The starting design is an 81-residue minibinder that lays two helices against YhbY, a ribosome assembly RNA-binding protein from Lactobacillaceae. All structures and binding outcomes here are predicted by computation, and none comes from an experiment.

Target sequence: MQLTGKQKRYLRSQANTLSPIFSVGKNGLTQNWVDEIVLALAKRELVKISLQQSADETAKEVADFIEAHSDITVAQTIGRTVVLYLPAKEDKYKKISLDLAKI

Starting binder: GQLNMAGLTEAEVRARYRQFVRDVYASFGSIVRFERAQARREGISAAELEREIRERAEVHGEVLEEAYEKLLEGLEAARRQ

The two are predicted to dock like this:
């Protein structure tokens, strides 16, 4: 999904208050790990992940892997964090996606 | 990109679900260890750390709930095959 610059700025502003809920460490990247994130996004639409010092990957490599293995959109990579967006399918969880539609 | 059970037998659906649950617990343990290390470095209070860990447990619990729904869908589809 391609986001406009204004939409990306909105997602970044919403992500400023988030703490990471997933991390990348010694075990690296797997499809199951990406699937965990997809399921978490089903009710949250926006999450943040962090890279532990033990992770061999860069934030860009993590972002590329996630986008290649899911429909998740990477909204930001900064330092050792990655911000991830996926619109909810169920209307009751659509909050950020509704905001984006107005922009 | 989600926990996909398509084409699996009932036994394979259950096995994939069990492995996924194990992976979720491993991910939760990983983020908890990360947050404990960060709290020690930054001097975060025990109460604040406990609150953050509870928030992570809530998120991972939501993932487990969604995974359980996928299990039920997979079992139903497998029984139709």

On the binder's first helix, F20 lies against target N32, D35, E36 and L39, while V24 and S27 meet target E36. Binder S30, I31 and F34 reach the neighboring strands and loops. The second helix sets V59 against target I21 and R44, and binder E62 forms a salt bridge with that arginine.

What happens when the first trial combines F20H and S27T? The variant ranks far lower than the start. It has no reliably predicted pose, so contacts cannot show whether the fault lies in replacing the phenyl ring, branching the serine, or both.

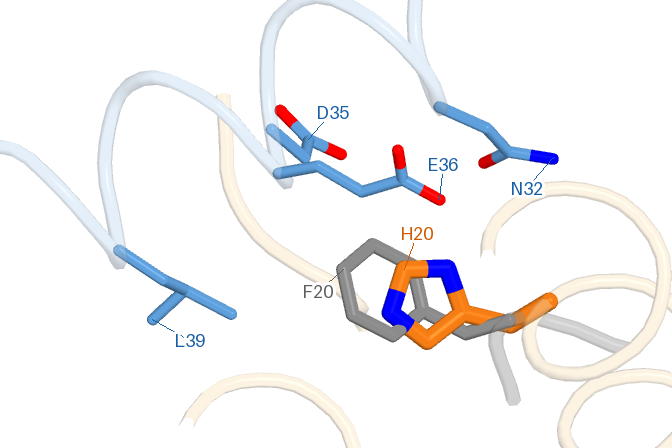
F20H beside target N32, D35, E36 and L39, with the old side chain gray, the new one orange and the target's residues blue. Dashes in these pictures mark polar contacts in a single prediction; the text follows the consensus of the predictions, so the two can differ.

How does F20Y fare alone? It is predicted to weaken binding greatly, and the binder again cannot be placed with confidence. Tyrosine adds only a hydroxyl, which suggests that the ring's site on the target helix has little tolerance for extra length or polarity.

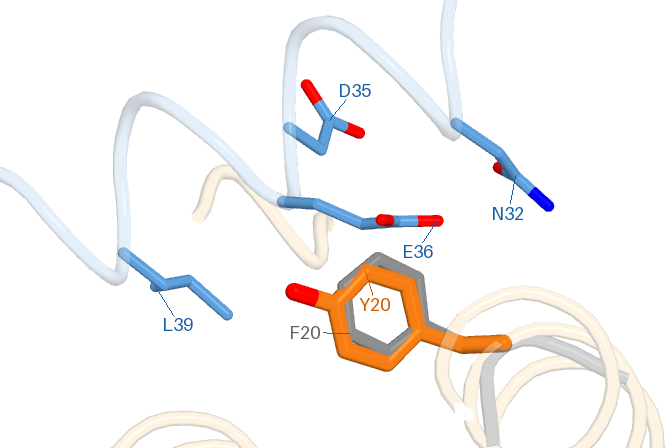
F20Y overlaid on the earlier pose, with target N32, D35, E36 and L39.

What do E52Q and R56A do together? Their predicted effect is strongly positive, and both carry forward in the best design so far. Binder Q52 rests against target S19, where the glutamate had no stable contact. A56 gives up the arginine's hydrogen bond to the target P20 backbone and only grazes I21. Elsewhere, binder V59 gains target A40 and binder E62 gains target K43, while binder R16 loses its polar contacts. Shedding a long side chain may let the second helix settle better, but neither edit is tested alone.

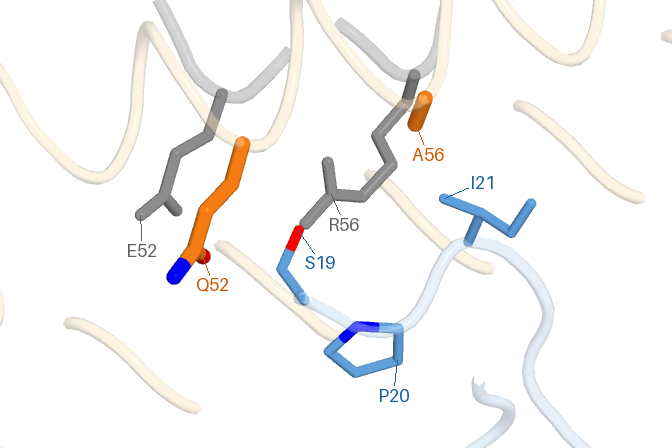
E52Q and R56A near target S19, P20 and I21.

Where does a trial of V59M and E62Y rank? It ranks lower than the best design so far. Methionine meets the same target residues as valine: I21, A40 and R44. Tyrosine stays against target K43 but loses the salt bridge to R44, and binder E65 loses its bridge to target K43. Poorer charge pairing is a plausible cause, though the larger methionine may contribute.

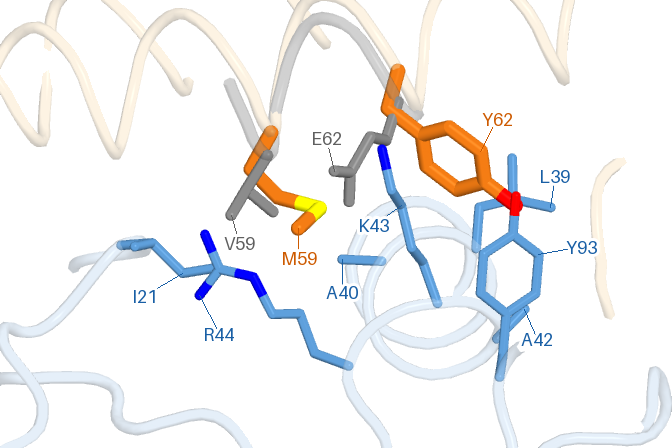
V59M and E62Y with nearby target residues, including I21, A40, K43 and R44.

Do F34V and E58N alter the ranking? They leave it about level, and neither is kept. Valine retains the ring's contact with target Q52 but no longer reaches S23 or S50, while binder position 58 only skims target R44 either way. New salt bridges, from binder R16 to target D35 and binder E66 to target K43, may offset the lost packing.

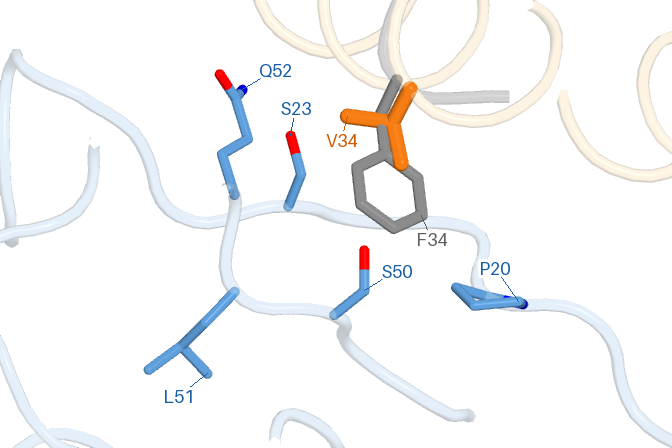
F34V facing target S23, S50 and Q52.

What is the predicted effect of L3N with A56V? It is roughly neutral, so the best design so far stands. V56 fits more closely against target I21 than alanine does. However, N3 loses the backbone hydrogen bond to target D35, and binder Q2 leaves target V38. A gain and a loss may be cancelling.

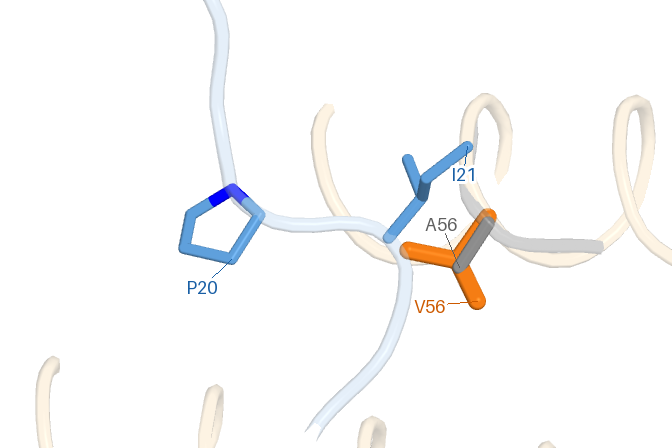
A56V next to target P20 and I21.

How does the design respond to V59D? The edit is expected to reduce affinity sharply, and no dependable pose emerges. Valine sits among target I21, A40 and R44. Even with an arginine nearby, burying a carboxylate in this largely nonpolar spot probably costs too much in lost hydration.

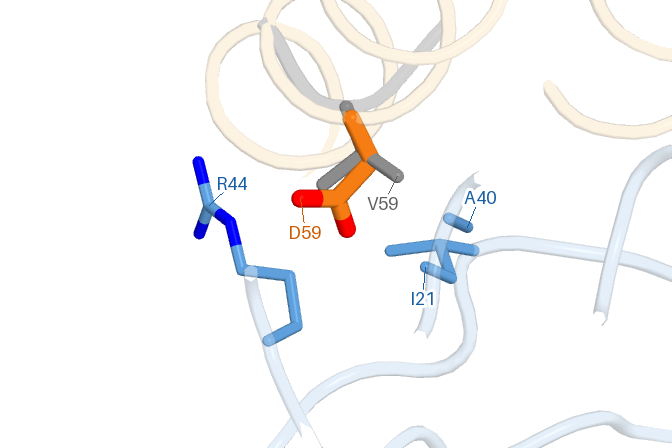
V59D superimposed on the earlier pose, among target I21, A40 and R44.

What comes of S27A? The variant is inferior by the score. Serine donates a hydrogen bond to target E36, whereas alanine hardly reaches it. The hydroxyl appears to matter, since a new salt bridge between binder E66 and target K43 does not make up the difference.

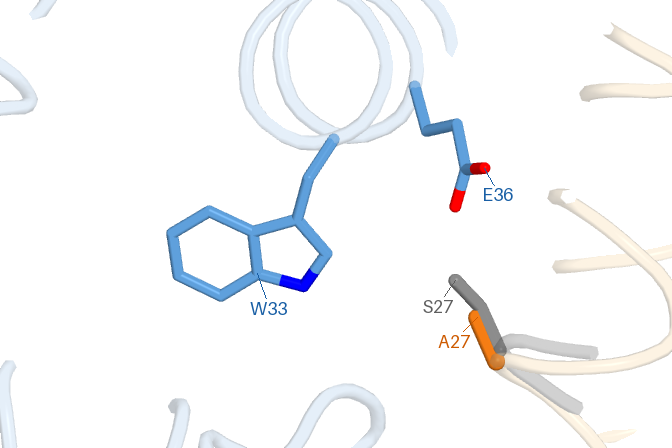
S27A alongside target W33 and E36.

How does F20Y behave when joined by D23N? The pair ranks far lower than the best design so far. Y20 hydrogen-bonds to the backbone of target E36 but loses contact with D35. N23 removes a negative charge close to target E36, yet gives up the hydrogen bond to N32, and binder L3 loses its backbone bond to target D35. Given its result alone, the tyrosine is probably the main liability.

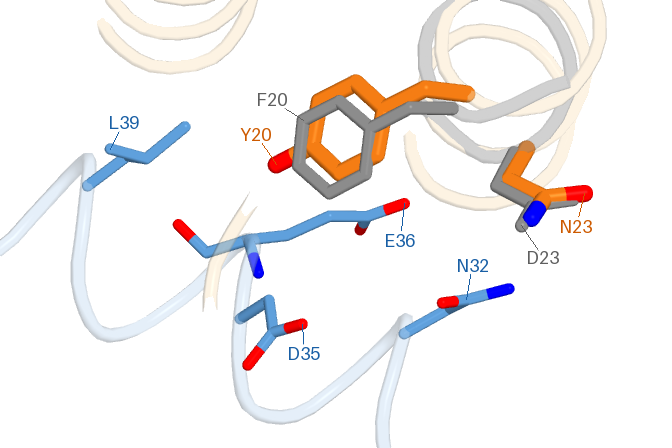
F20Y and D23N against target N32, D35, E36 and L39.

What follows from D23L and Q52A? Together they are predicted to weaken binding. Leucine lies against target N32 and E36, relieving the charge repulsion but sacrificing the hydrogen bond to N32. Alanine keeps little of the glutamine's contact with target S19, and binder L3 again loses its bond to target D35. Any of these losses could be responsible.

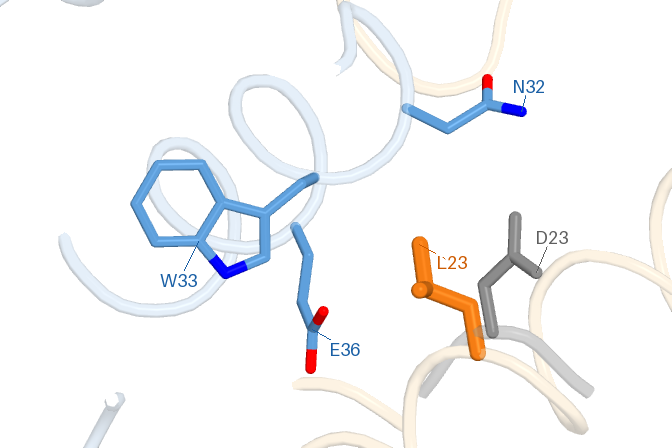
D23L near target N32, W33 and E36.

Does pairing G1R with E35M make a difference? Predicted binding is essentially unchanged, and the edits are left behind. Binder position 1 goes from a faint contact with target D35 to no stable one. Binder M35 only brushes target P20, much as the glutamate brushes S19 and P20. Both positions seem peripheral.

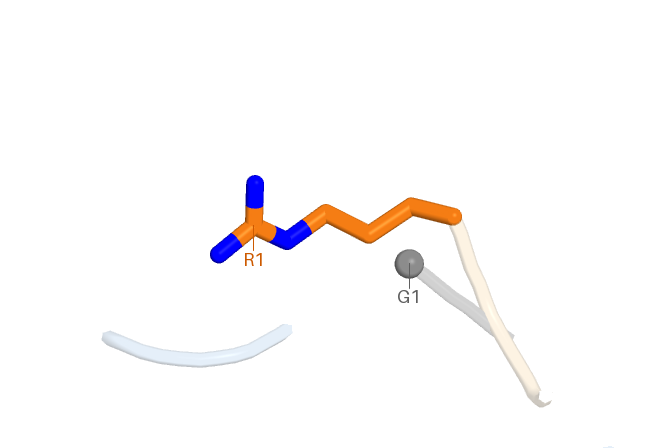
G1R, with no target residue close enough to be drawn.

What does the trial of V24K show? The predicted effect is strongly negative, and the binder's placement becomes uncertain. Valine fits against target E36, and a lysine could in principle pair with that acid. The likely difficulty is that the space is too tight for a long, charged side chain.

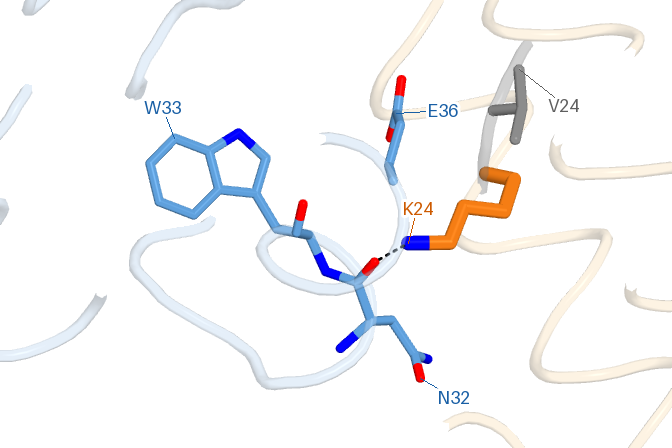
V24K beside target N32, W33 and E36.

How does Q2F compare with the best design so far? It is superior by the score and carries forward. The glutamine's contact with target V38 gives way to hydrogen bonds from the F2 backbone to target N32 and D35. Binder L3 now nestles against target D35, V38 and L39. The benefit may therefore come from a repositioned terminal loop more than from the ring's own contacts.

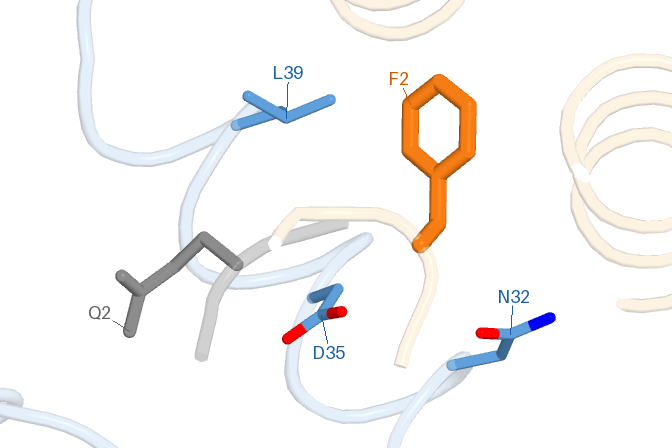
Q2F with target N32, D35 and L39, the old binder overlaid on the new pose.

What results from F2L and S27N on this new background? The pair is expected to reduce affinity. L2 keeps the backbone hydrogen bond to target D35 but loses the one to N32. N27 still hydrogen-bonds to target E36 and adds some packing there. A looser loop or crowding by the larger amide could explain the result, and this trial cannot separate them.

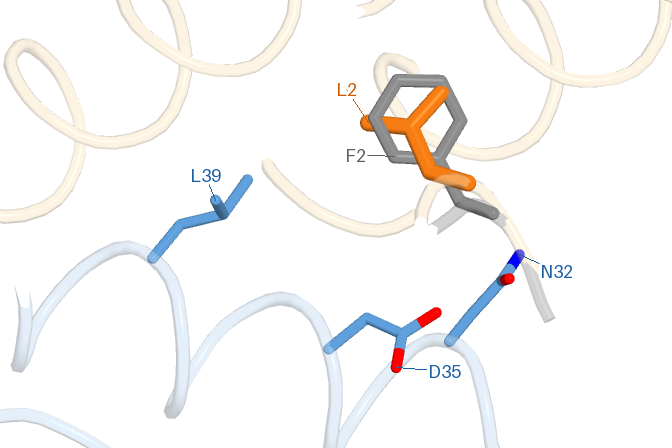
F2L next to target N32, D35 and L39.

Where do F20R and E62W leave the design? It is far inferior by the score. R20 forms a salt bridge with target E36 and a hydrogen bond to the N32 backbone, but the phenyl ring's broad packing disappears. W62 touches target K43 and R44 without the glutamate's salt bridge, and binder F2 and L3 lose their backbone bonds. The new contacts apparently cannot replace the old ones.

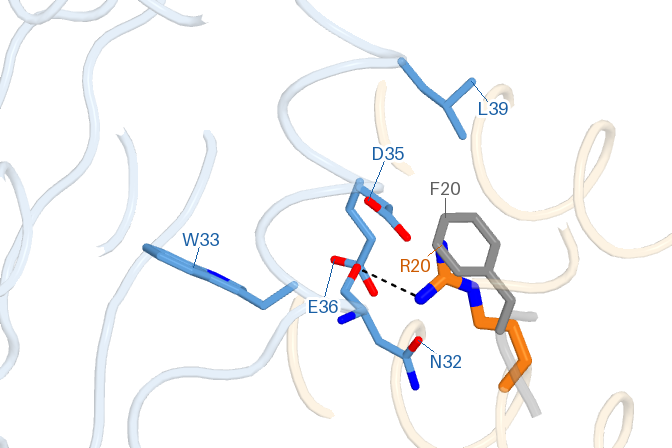
F20R among target N32, W33, D35, E36 and L39.

How do F2V and E35L rank? They come out about even with the best design so far and are not adopted. V2 makes only glancing contacts, and the loop's backbone bonds to target N32 and D35 are lost. Binder L35 gains packing against target P20, binder V63 meets target E36, and binder E66 pairs with target K43, which may compensate.

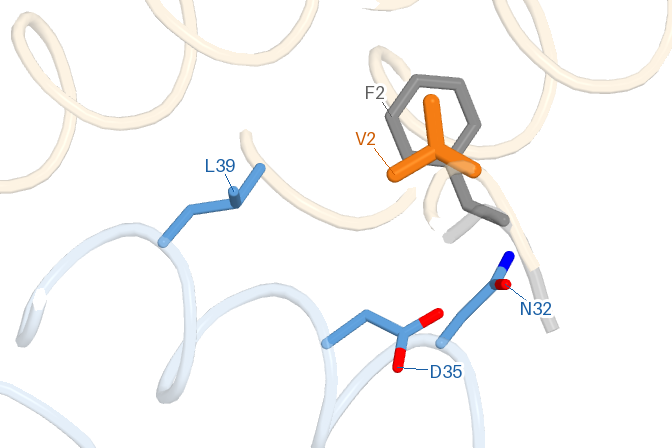
F2V near target N32, D35 and L39.

The best design overall carries Q2F, E52Q and R56A. It ranks far higher than the start, and its interface is predicted with confidence.

Final binder: GFLNMAGLTEAEVRARYRQFVRDVYASFGSIVRFERAQARREGISAAELERQIREAAEVHGEVLEEAYEKLLEGLEAARRQ

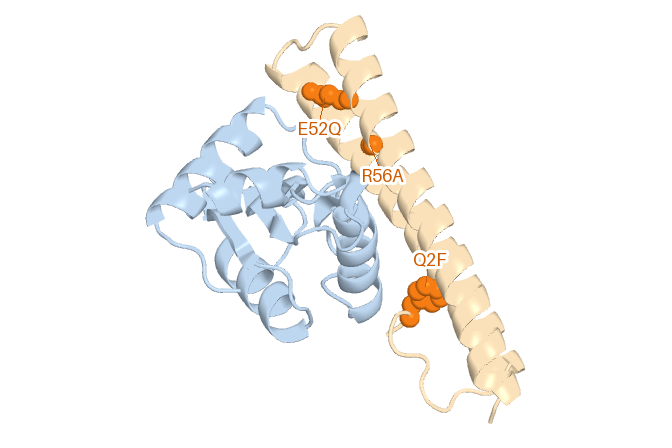
The whole final complex, with the target pale blue, the binder pale orange and the side chains that differ from the start as orange spheres.

Against this target, the predictions favor close nonpolar packing bordered by well-placed polar groups. On the first helix, they favor phenylalanine at binder position 20 across target N32, D35, E36 and L39, with compact V24 and the S27 hydroxyl facing target E36. Binder D23 seems worth keeping for its hydrogen bond to target N32, although it is only ever changed alongside another position.

On the second helix, the favored pattern is a small hydrophobic side chain at 59, acids at 62 and 65 opposite target R44 and K43, and glutamine at 52 together with alanine at 56. In the terminal loop, phenylalanine is preferred to glutamine at 2, with binder L3 lying against the target helix, though V2 does about as well when paired with L35. Binder positions 1, 34, 35 and 58 look more forgiving in the combinations tried. The predictions argue most strongly against polar or charged replacements for binder F20, and against a charge at binder position 24 or 59, even when the target offers an opposite charge nearby.